The target is VapC, a bacterial ribonuclease that serves as the toxin in a toxin–antitoxin pair. The site considered here is mostly helical, with a patch of leucines bordered by charged side chains, many of them acidic.

Target sequence: MSGLVLDCSVAVSWCFEDEATPETDAILERVRDEGAIVPALWHLELGNVLIQAERRGRLAAADTTQRLELISALPISADDDSPDRALRVVLTLARAQGLTTYDAAYLELAMRKGLPLASKDKALLEAAERCGVARLPD

The starting design is a 67-residue minibinder: RRADLTPAQRARRRKWIYRVARILVRMGRSGRNPEHFRKLLPVFKKILRESVDLSEDEKAEILARFQ

Predicted complex (target, then binder):
Amino acid sequence: MSGLVLDCSVAVSWCFEDEATPETDAILERVRDEGAIVPALWHLELGNVLIQAERRGRLAAADTTQRLELISALPISADDDSPDRALRVVLTLARAQGLTTYDAAYLELAMRKGLPLASKDKALLEAAERCGVARLPD
Amino acid sequence: RRADLTPAQRARRRKWIYRVARILVRMGRSGRNPEHFRKLLPVFKKILRESVDLSEDEKAEILARFQ
Repeated sequence: MSGLVLDCSVAVSWCFEDEATPETDAILERVRDEGAIVPALWHLELGNVLIQAERRGRLAAADTTQRLELISALPISADDDSPDRALRVVLTLARAQGLTTYDAAYLELAMRKGLPLASKDKALLEAAERCGVARLPD
Repeated sequence: RRADLTPAQRARRRKWIYRVARILVRMGRSGRNPEHFRKLLPVFKKILRESVDLSEDEKAEILARFQ
């Protein structure tokens, strides 16, 4: 199985030059080449971050549109989600690992698909290691 | 809002375009996943064409890298 689970935090870093790192560029190149899978609400999460950046004056609305157009052309697919999995498995995992339910959704997806998890969130990456999920950056 | 950007903010916006260009040039030269490249390149070309942060000469220079 090729690909990776992509935390929104990494995609956010692609949208702002002052957040660029060699590690997040390498993850972009891997997504470009191998694809990514994300939880069902990932696109709304990204949109919310970008709209908040607009409200703070960090982006104009035209910039948000450009960022989203480029991201929409990347091979990123949304997982088919289940309300039952969200309310039971994800919640249990969040509680066990000390994560938000949004962060636990990424970890649950990576565990279920057997894929590495790409994130900038230290707590999420540490939880991934504890659960036997390969992390990016490693 | 664009009229209010500092020189540093404008420089970061230009750097973002050059960063994306570099990634796409490497992608095109690698030959890997040509269908992904085919979807990304037109989107980037539109972004470049509409940019107010680069001169027409700079846009032409970037586009030449994809030949």

All structures and binding outcomes described here come from computation, not from measurement. Each variant is made from the running best, initially the starting design, and compared with it.

I47N, in the binder's second helix, gives a poorer predicted binder. Ile47 rests against the target's Gln66 and Leu70, and a polar amide is probably a poor substitute beside that leucine. The variant cannot be placed reliably on the target, so its own contacts are unknown.

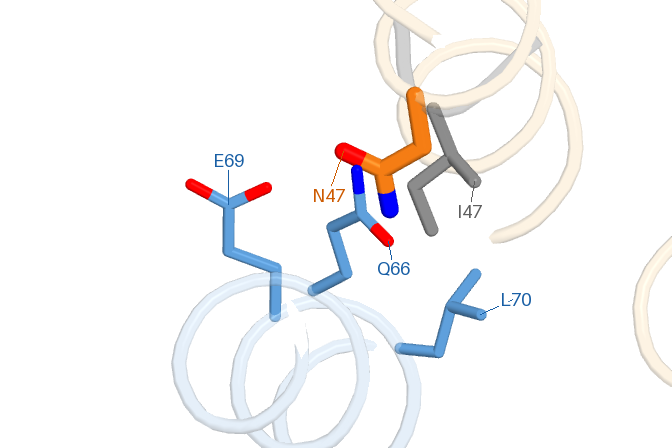
I47N beside target Gln66, Glu69 and Leu70, with the old side chain gray, the new one orange and target residues blue. Throughout, dashed lines are the polar contacts of just the one model drawn; the text goes by what most predictions agree on, which may be fewer bonds.

R26K, in the first helix, leaves predicted binding about the same. Binder Arg26 forms a salt bridge with target Glu29, and lysine keeps that bridge while also packing against the glutamate. Either positive side chain seems adequate, and the running best keeps arginine.

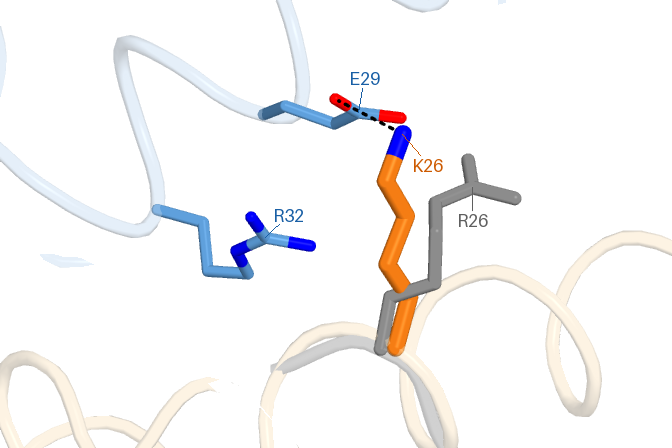
R26K with target Glu29 and Arg32.

With I47R, predicted binding is far weaker. A long, charged side chain replaces the compact hydrocarbon that meets target Gln66 and Leu70. No dependable pose emerges, but together with the asparagine result this suggests that the position suits a nonpolar residue.

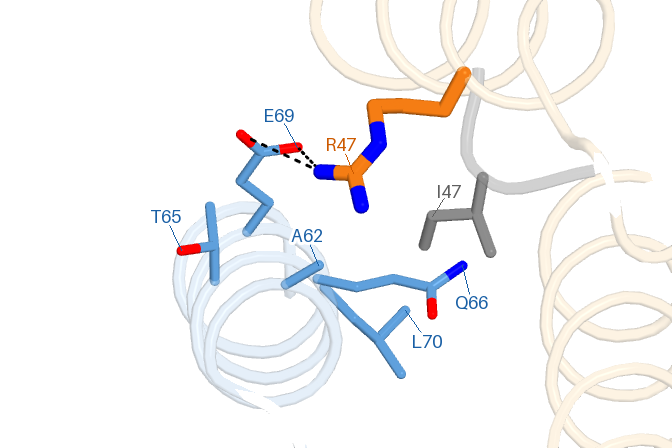
I47R near target Gln66, Glu69 and Leu70.

R32K+L40D scores far below the running best. Before the swaps, Arg32 in the binder's loop pairs with target Asp33, while Leu40 in the second helix lies against target Ala73 and Leu74. Pushing a carboxylate into that nonpolar patch is plausibly costly, but the modelled complex is uncertain and neither swap is tested alone.

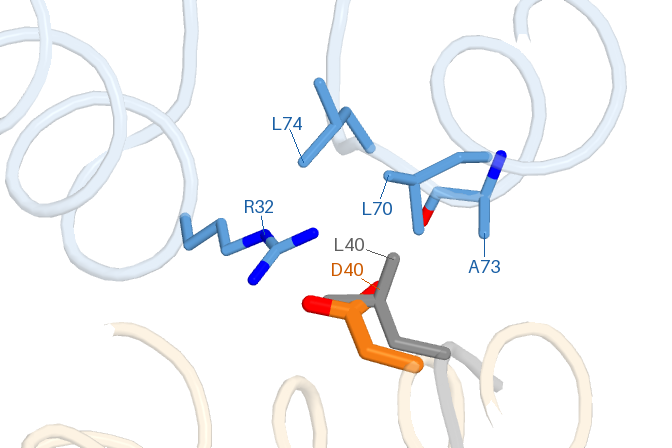
L40D among target Arg32, Leu70, Ala73 and Leu74.

V20M is expected to enhance affinity greatly, and it becomes the running best. Both side chains reach from the first helix to target Leu70, but the longer, flexible methionine may fill the space better. Contacts also appear elsewhere: binder Gln9 hydrogen-bonds to the backbone of target Gly57, and binder Arg19 and Met27 pack against target Trp14 and Leu28, respectively. The whole helix may therefore sit more snugly.

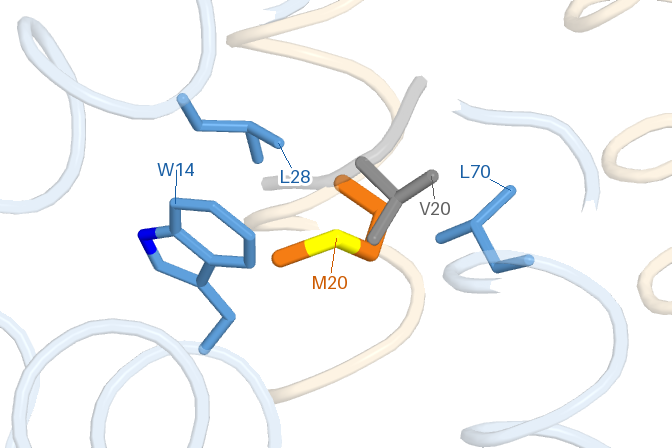
V20M with target Trp14, Leu28 and Leu70.

R19M is predicted to be very harmful. From the first helix, Arg19 makes a salt bridge with target Asp25, hydrogen-bonds to the backbone of target Ser13, and leans on the target's Trp14 and Ala20. Methionine offers only packing, against target Glu17 and Ala20. Losing the polar interactions probably outweighs the extra packing gained by binder Arg12 and Trp16.

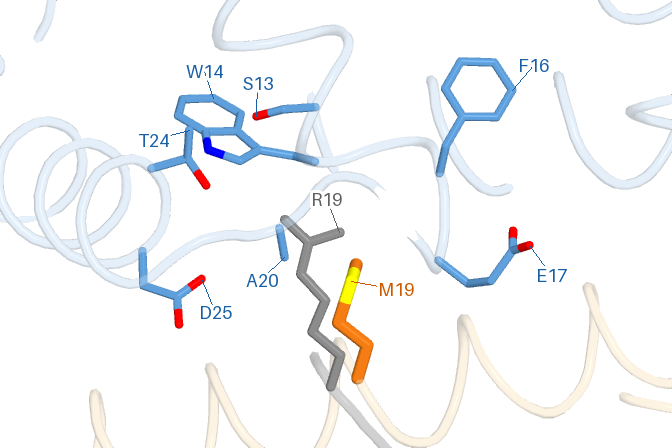
R19M amid target Ser13, Trp14, Glu17, Ala20 and Asp25.

R32Q is expected to reduce affinity. The binder's Arg32 packs against target Asp33 and pairs with its charge, while its backbone hydrogen-bonds to the target's own Arg32. Neutral glutamine only grazes the aspartate, and binder Arg19 also loses contacts. Despite some gains elsewhere, the loop appears to benefit from a positive charge here.

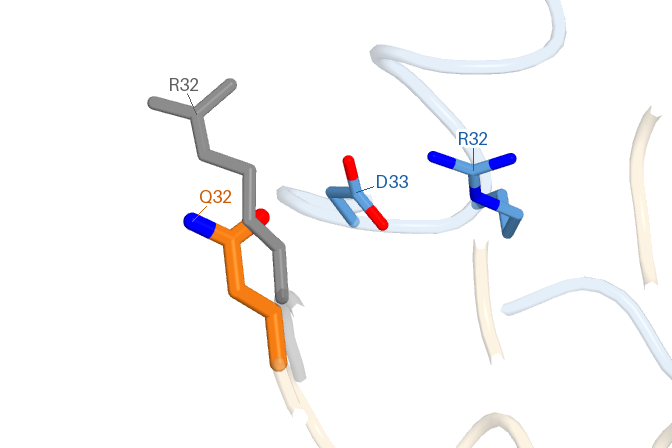
The binder's R32Q beside target Arg32 and Asp33.

K46H+I47F makes a much poorer predicted binder. In the second helix, Lys46 forms a salt bridge with target Glu69, and Ile47 touches target Gln66. A mostly neutral histidine could forfeit the bridge, and a phenyl ring could be too bulky. With both swaps made together and no trustworthy pose, these explanations cannot be separated.

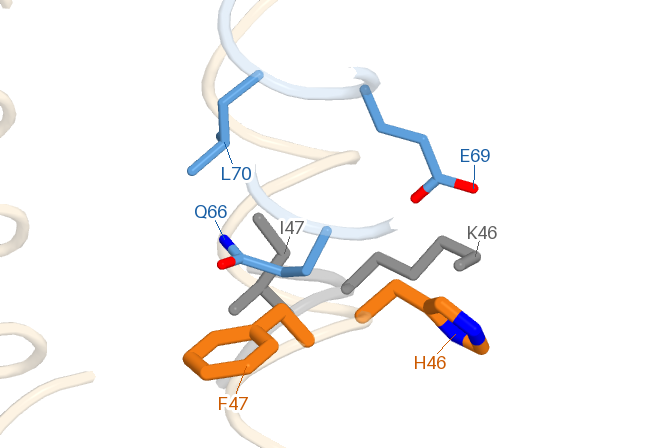
K46H+I47F with target Gln66, Glu69 and Leu70.

Predicted binding is weaker with R26H. The salt bridge to target Glu29 disappears, and histidine merely brushes target Arg32. The contacts that binder Gln9, Arg19 and Met27 gained with V20M are lost too. Since lysine is tolerated here, the position seems to need reach and positive charge.

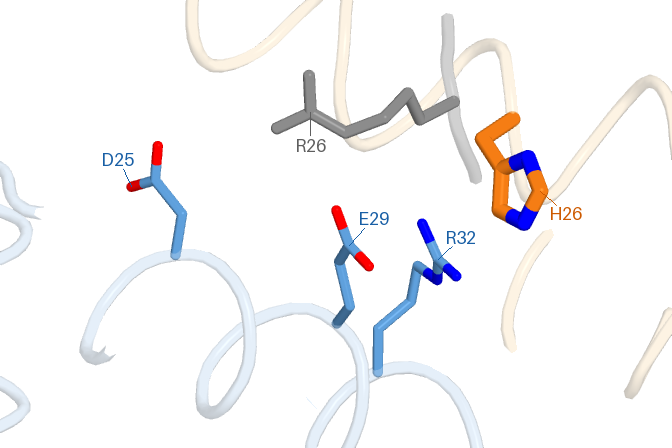
R26H near target Asp25, Glu29 and Arg32.

R12F scores about level with the running best and is not kept. Arg12, in the first helix, hardly reaches target Glu17, whereas phenylalanine lies against the target's Phe16, Glu17 and Asp18. Meanwhile, binder Gln9 loses its hydrogen bond to target Gly57. That loss may offset the new packing, or a ring may simply gain little on so acidic a surface.

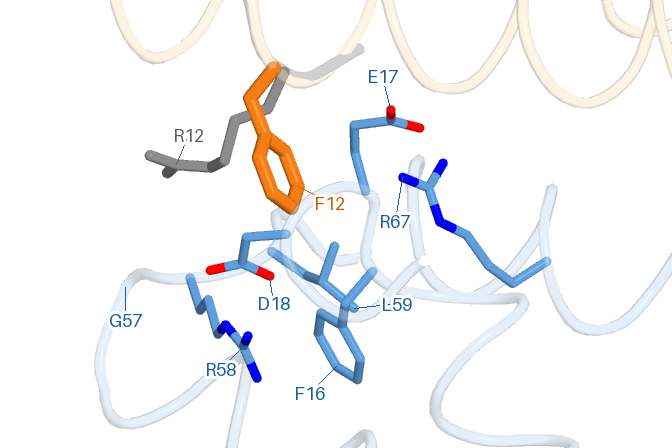
R12F with target Phe16, Glu17, Asp18 and Gly57.

R19W+M20I is expected to reduce affinity sharply. Tryptophan covers the target's Trp14, Glu17 and Ala20 but lacks arginine's bonds to target Asp25 and Ser13. Isoleucine still meets target Leu70, although binder Met27 loses some packing. R19M suggests that removing the arginine could suffice to explain the drop, but a return to a branched, valine-like residue at position 20 may contribute.

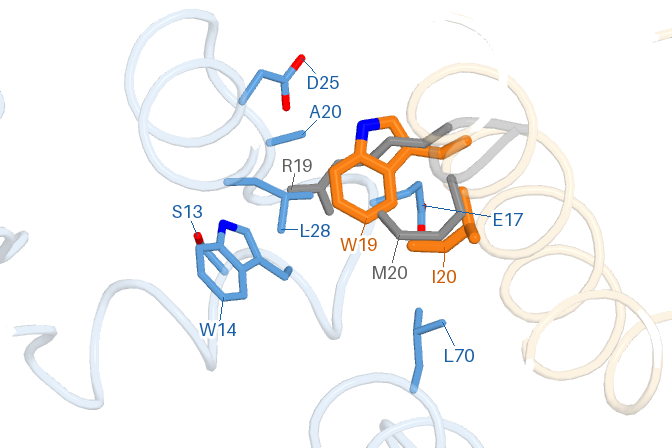
R19W+M20I among target Trp14, Glu17, Ala20, Asp25 and Leu70.

R13T is predicted to be harmless but no improvement, so Arg13 stays. This first-helix residue trades a salt bridge with target Asp63 for a hydrogen bond to the same partner, and binder Met20 picks up target Leu28. Here a neutral polar contact can apparently stand in for a charge pair.

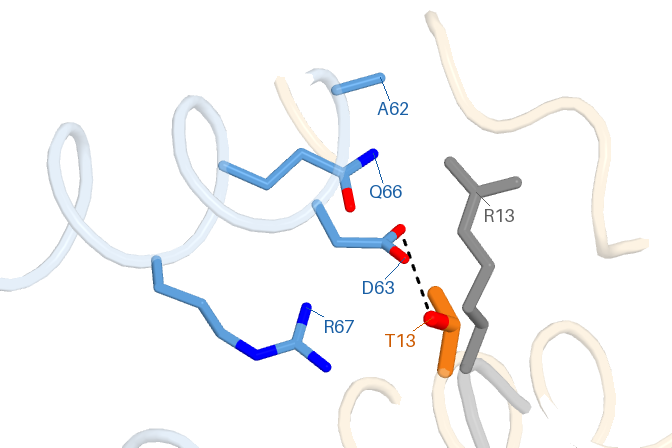
R13T beside target Asp63, Gln66 and Arg67.

F37Y+F44Y scores below the running best. These second-helix phenylalanines only skim target Arg32 and Leu70, respectively, and neither tyrosine holds a lasting contact with the target. The contacts explain little, though the added hydroxyls might disturb the binder's own packing.

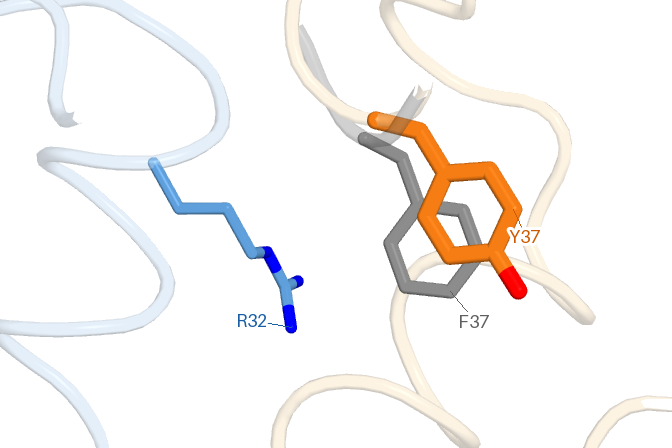
F37Y with target Arg32.

R2L gives a better predicted binder and joins V20M in the running best. Arg2, in the N-terminal loop, has no consistent partner on the target, and leucine makes only glancing contact with target Ala60. Binder Met20 gains packing against target Leu28, while binder Arg19 loses its contacts with target Ser13 and Trp14. These mixed changes do not clearly account for the gain.

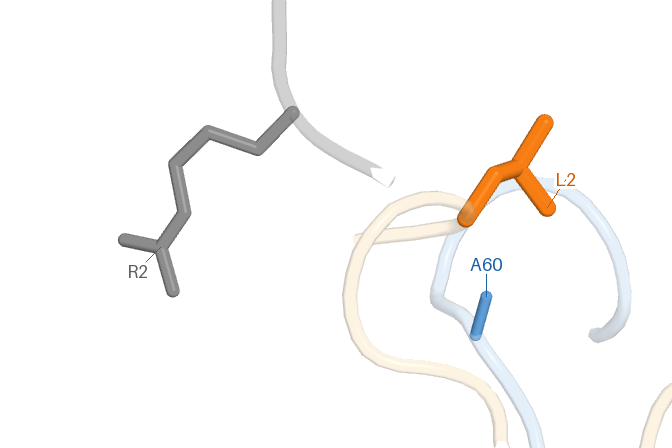
R2L near target Ala60, with the old binder laid onto the new pose.

R1S+H36N is predicted to be helpful, and both swaps are carried forward. Neither residue at binder position 1 engages the target steadily. In the second helix, Asn36 does what histidine did, hydrogen-bonding to the backbone of target Arg32 and packing against that residue and target Pro75. Binder Met20 loses its contact with target Leu28. Nothing here explains the improvement, and neither swap can be credited alone.

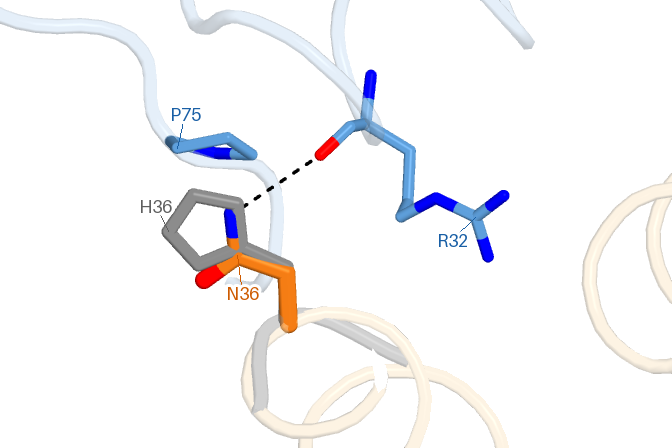
H36N with target Arg32 and Pro75.

For K15Y+M27I, both in the first helix, predicted binding is much weaker. Tyrosine lies against target Glu17 as lysine did, but brings no complementary charge. Isoleucine keeps methionine's contacts with target Glu29 and Arg32 yet no longer reaches target Leu28. Hydrogen bonding to target Arg32 also shifts from binder Ser30 to binder Asn33. The lost charge, the shorter reach or both could be responsible.

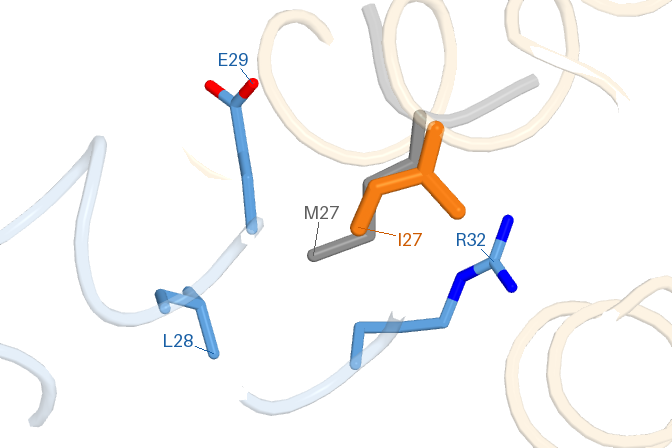
M27I beside target Leu28, Glu29 and Arg32.

The best design overall carries R1S+R2L+V20M+H36N. It is a far better predicted binder than the start, and its interface is modelled with confidence.

Final sequence: SLADLTPAQRARRRKWIYRMARILVRMGRSGRNPENFRKLLPVFKKILRESVDLSEDEKAEILARFQ

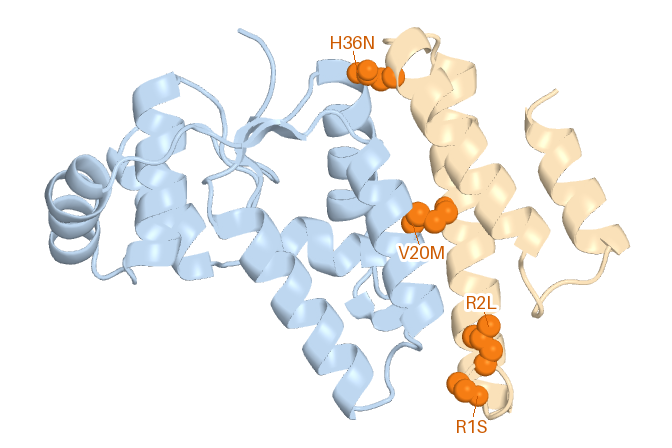
The final complex, with the target pale blue, the binder pale orange and the side chains that differ from the start as orange spheres.

The predictions favor a binder with a nonpolar center covering the target's Leu28, Leu70 and Leu74. The binder's Trp16, Met20, Ile23, Met27, Leu40 and Val43 supply it, with Ile47 alongside. Methionine is strongly preferred to valine at position 20, and isoleucine to asparagine or arginine at 47. Support for Met27 and Leu40 comes from paired swaps, while Trp16, Ile23 and Val43 are never varied.

Around that center, the predictions favor long, positive side chains facing the target's acids: binder Arg19 for target Asp25, arginine or lysine at 26 for target Glu29, and binder Arg32 for target Asp33. Binder Lys46 may serve target Glu69 similarly, whereas position 13 accepts threonine. The binder's Leu2, and Ser1 together with Asn36, are also favored, for unclear reasons. The changes to avoid are removing the charge at 19, 26 or 32 and putting polar or charged side chains against the leucine patch.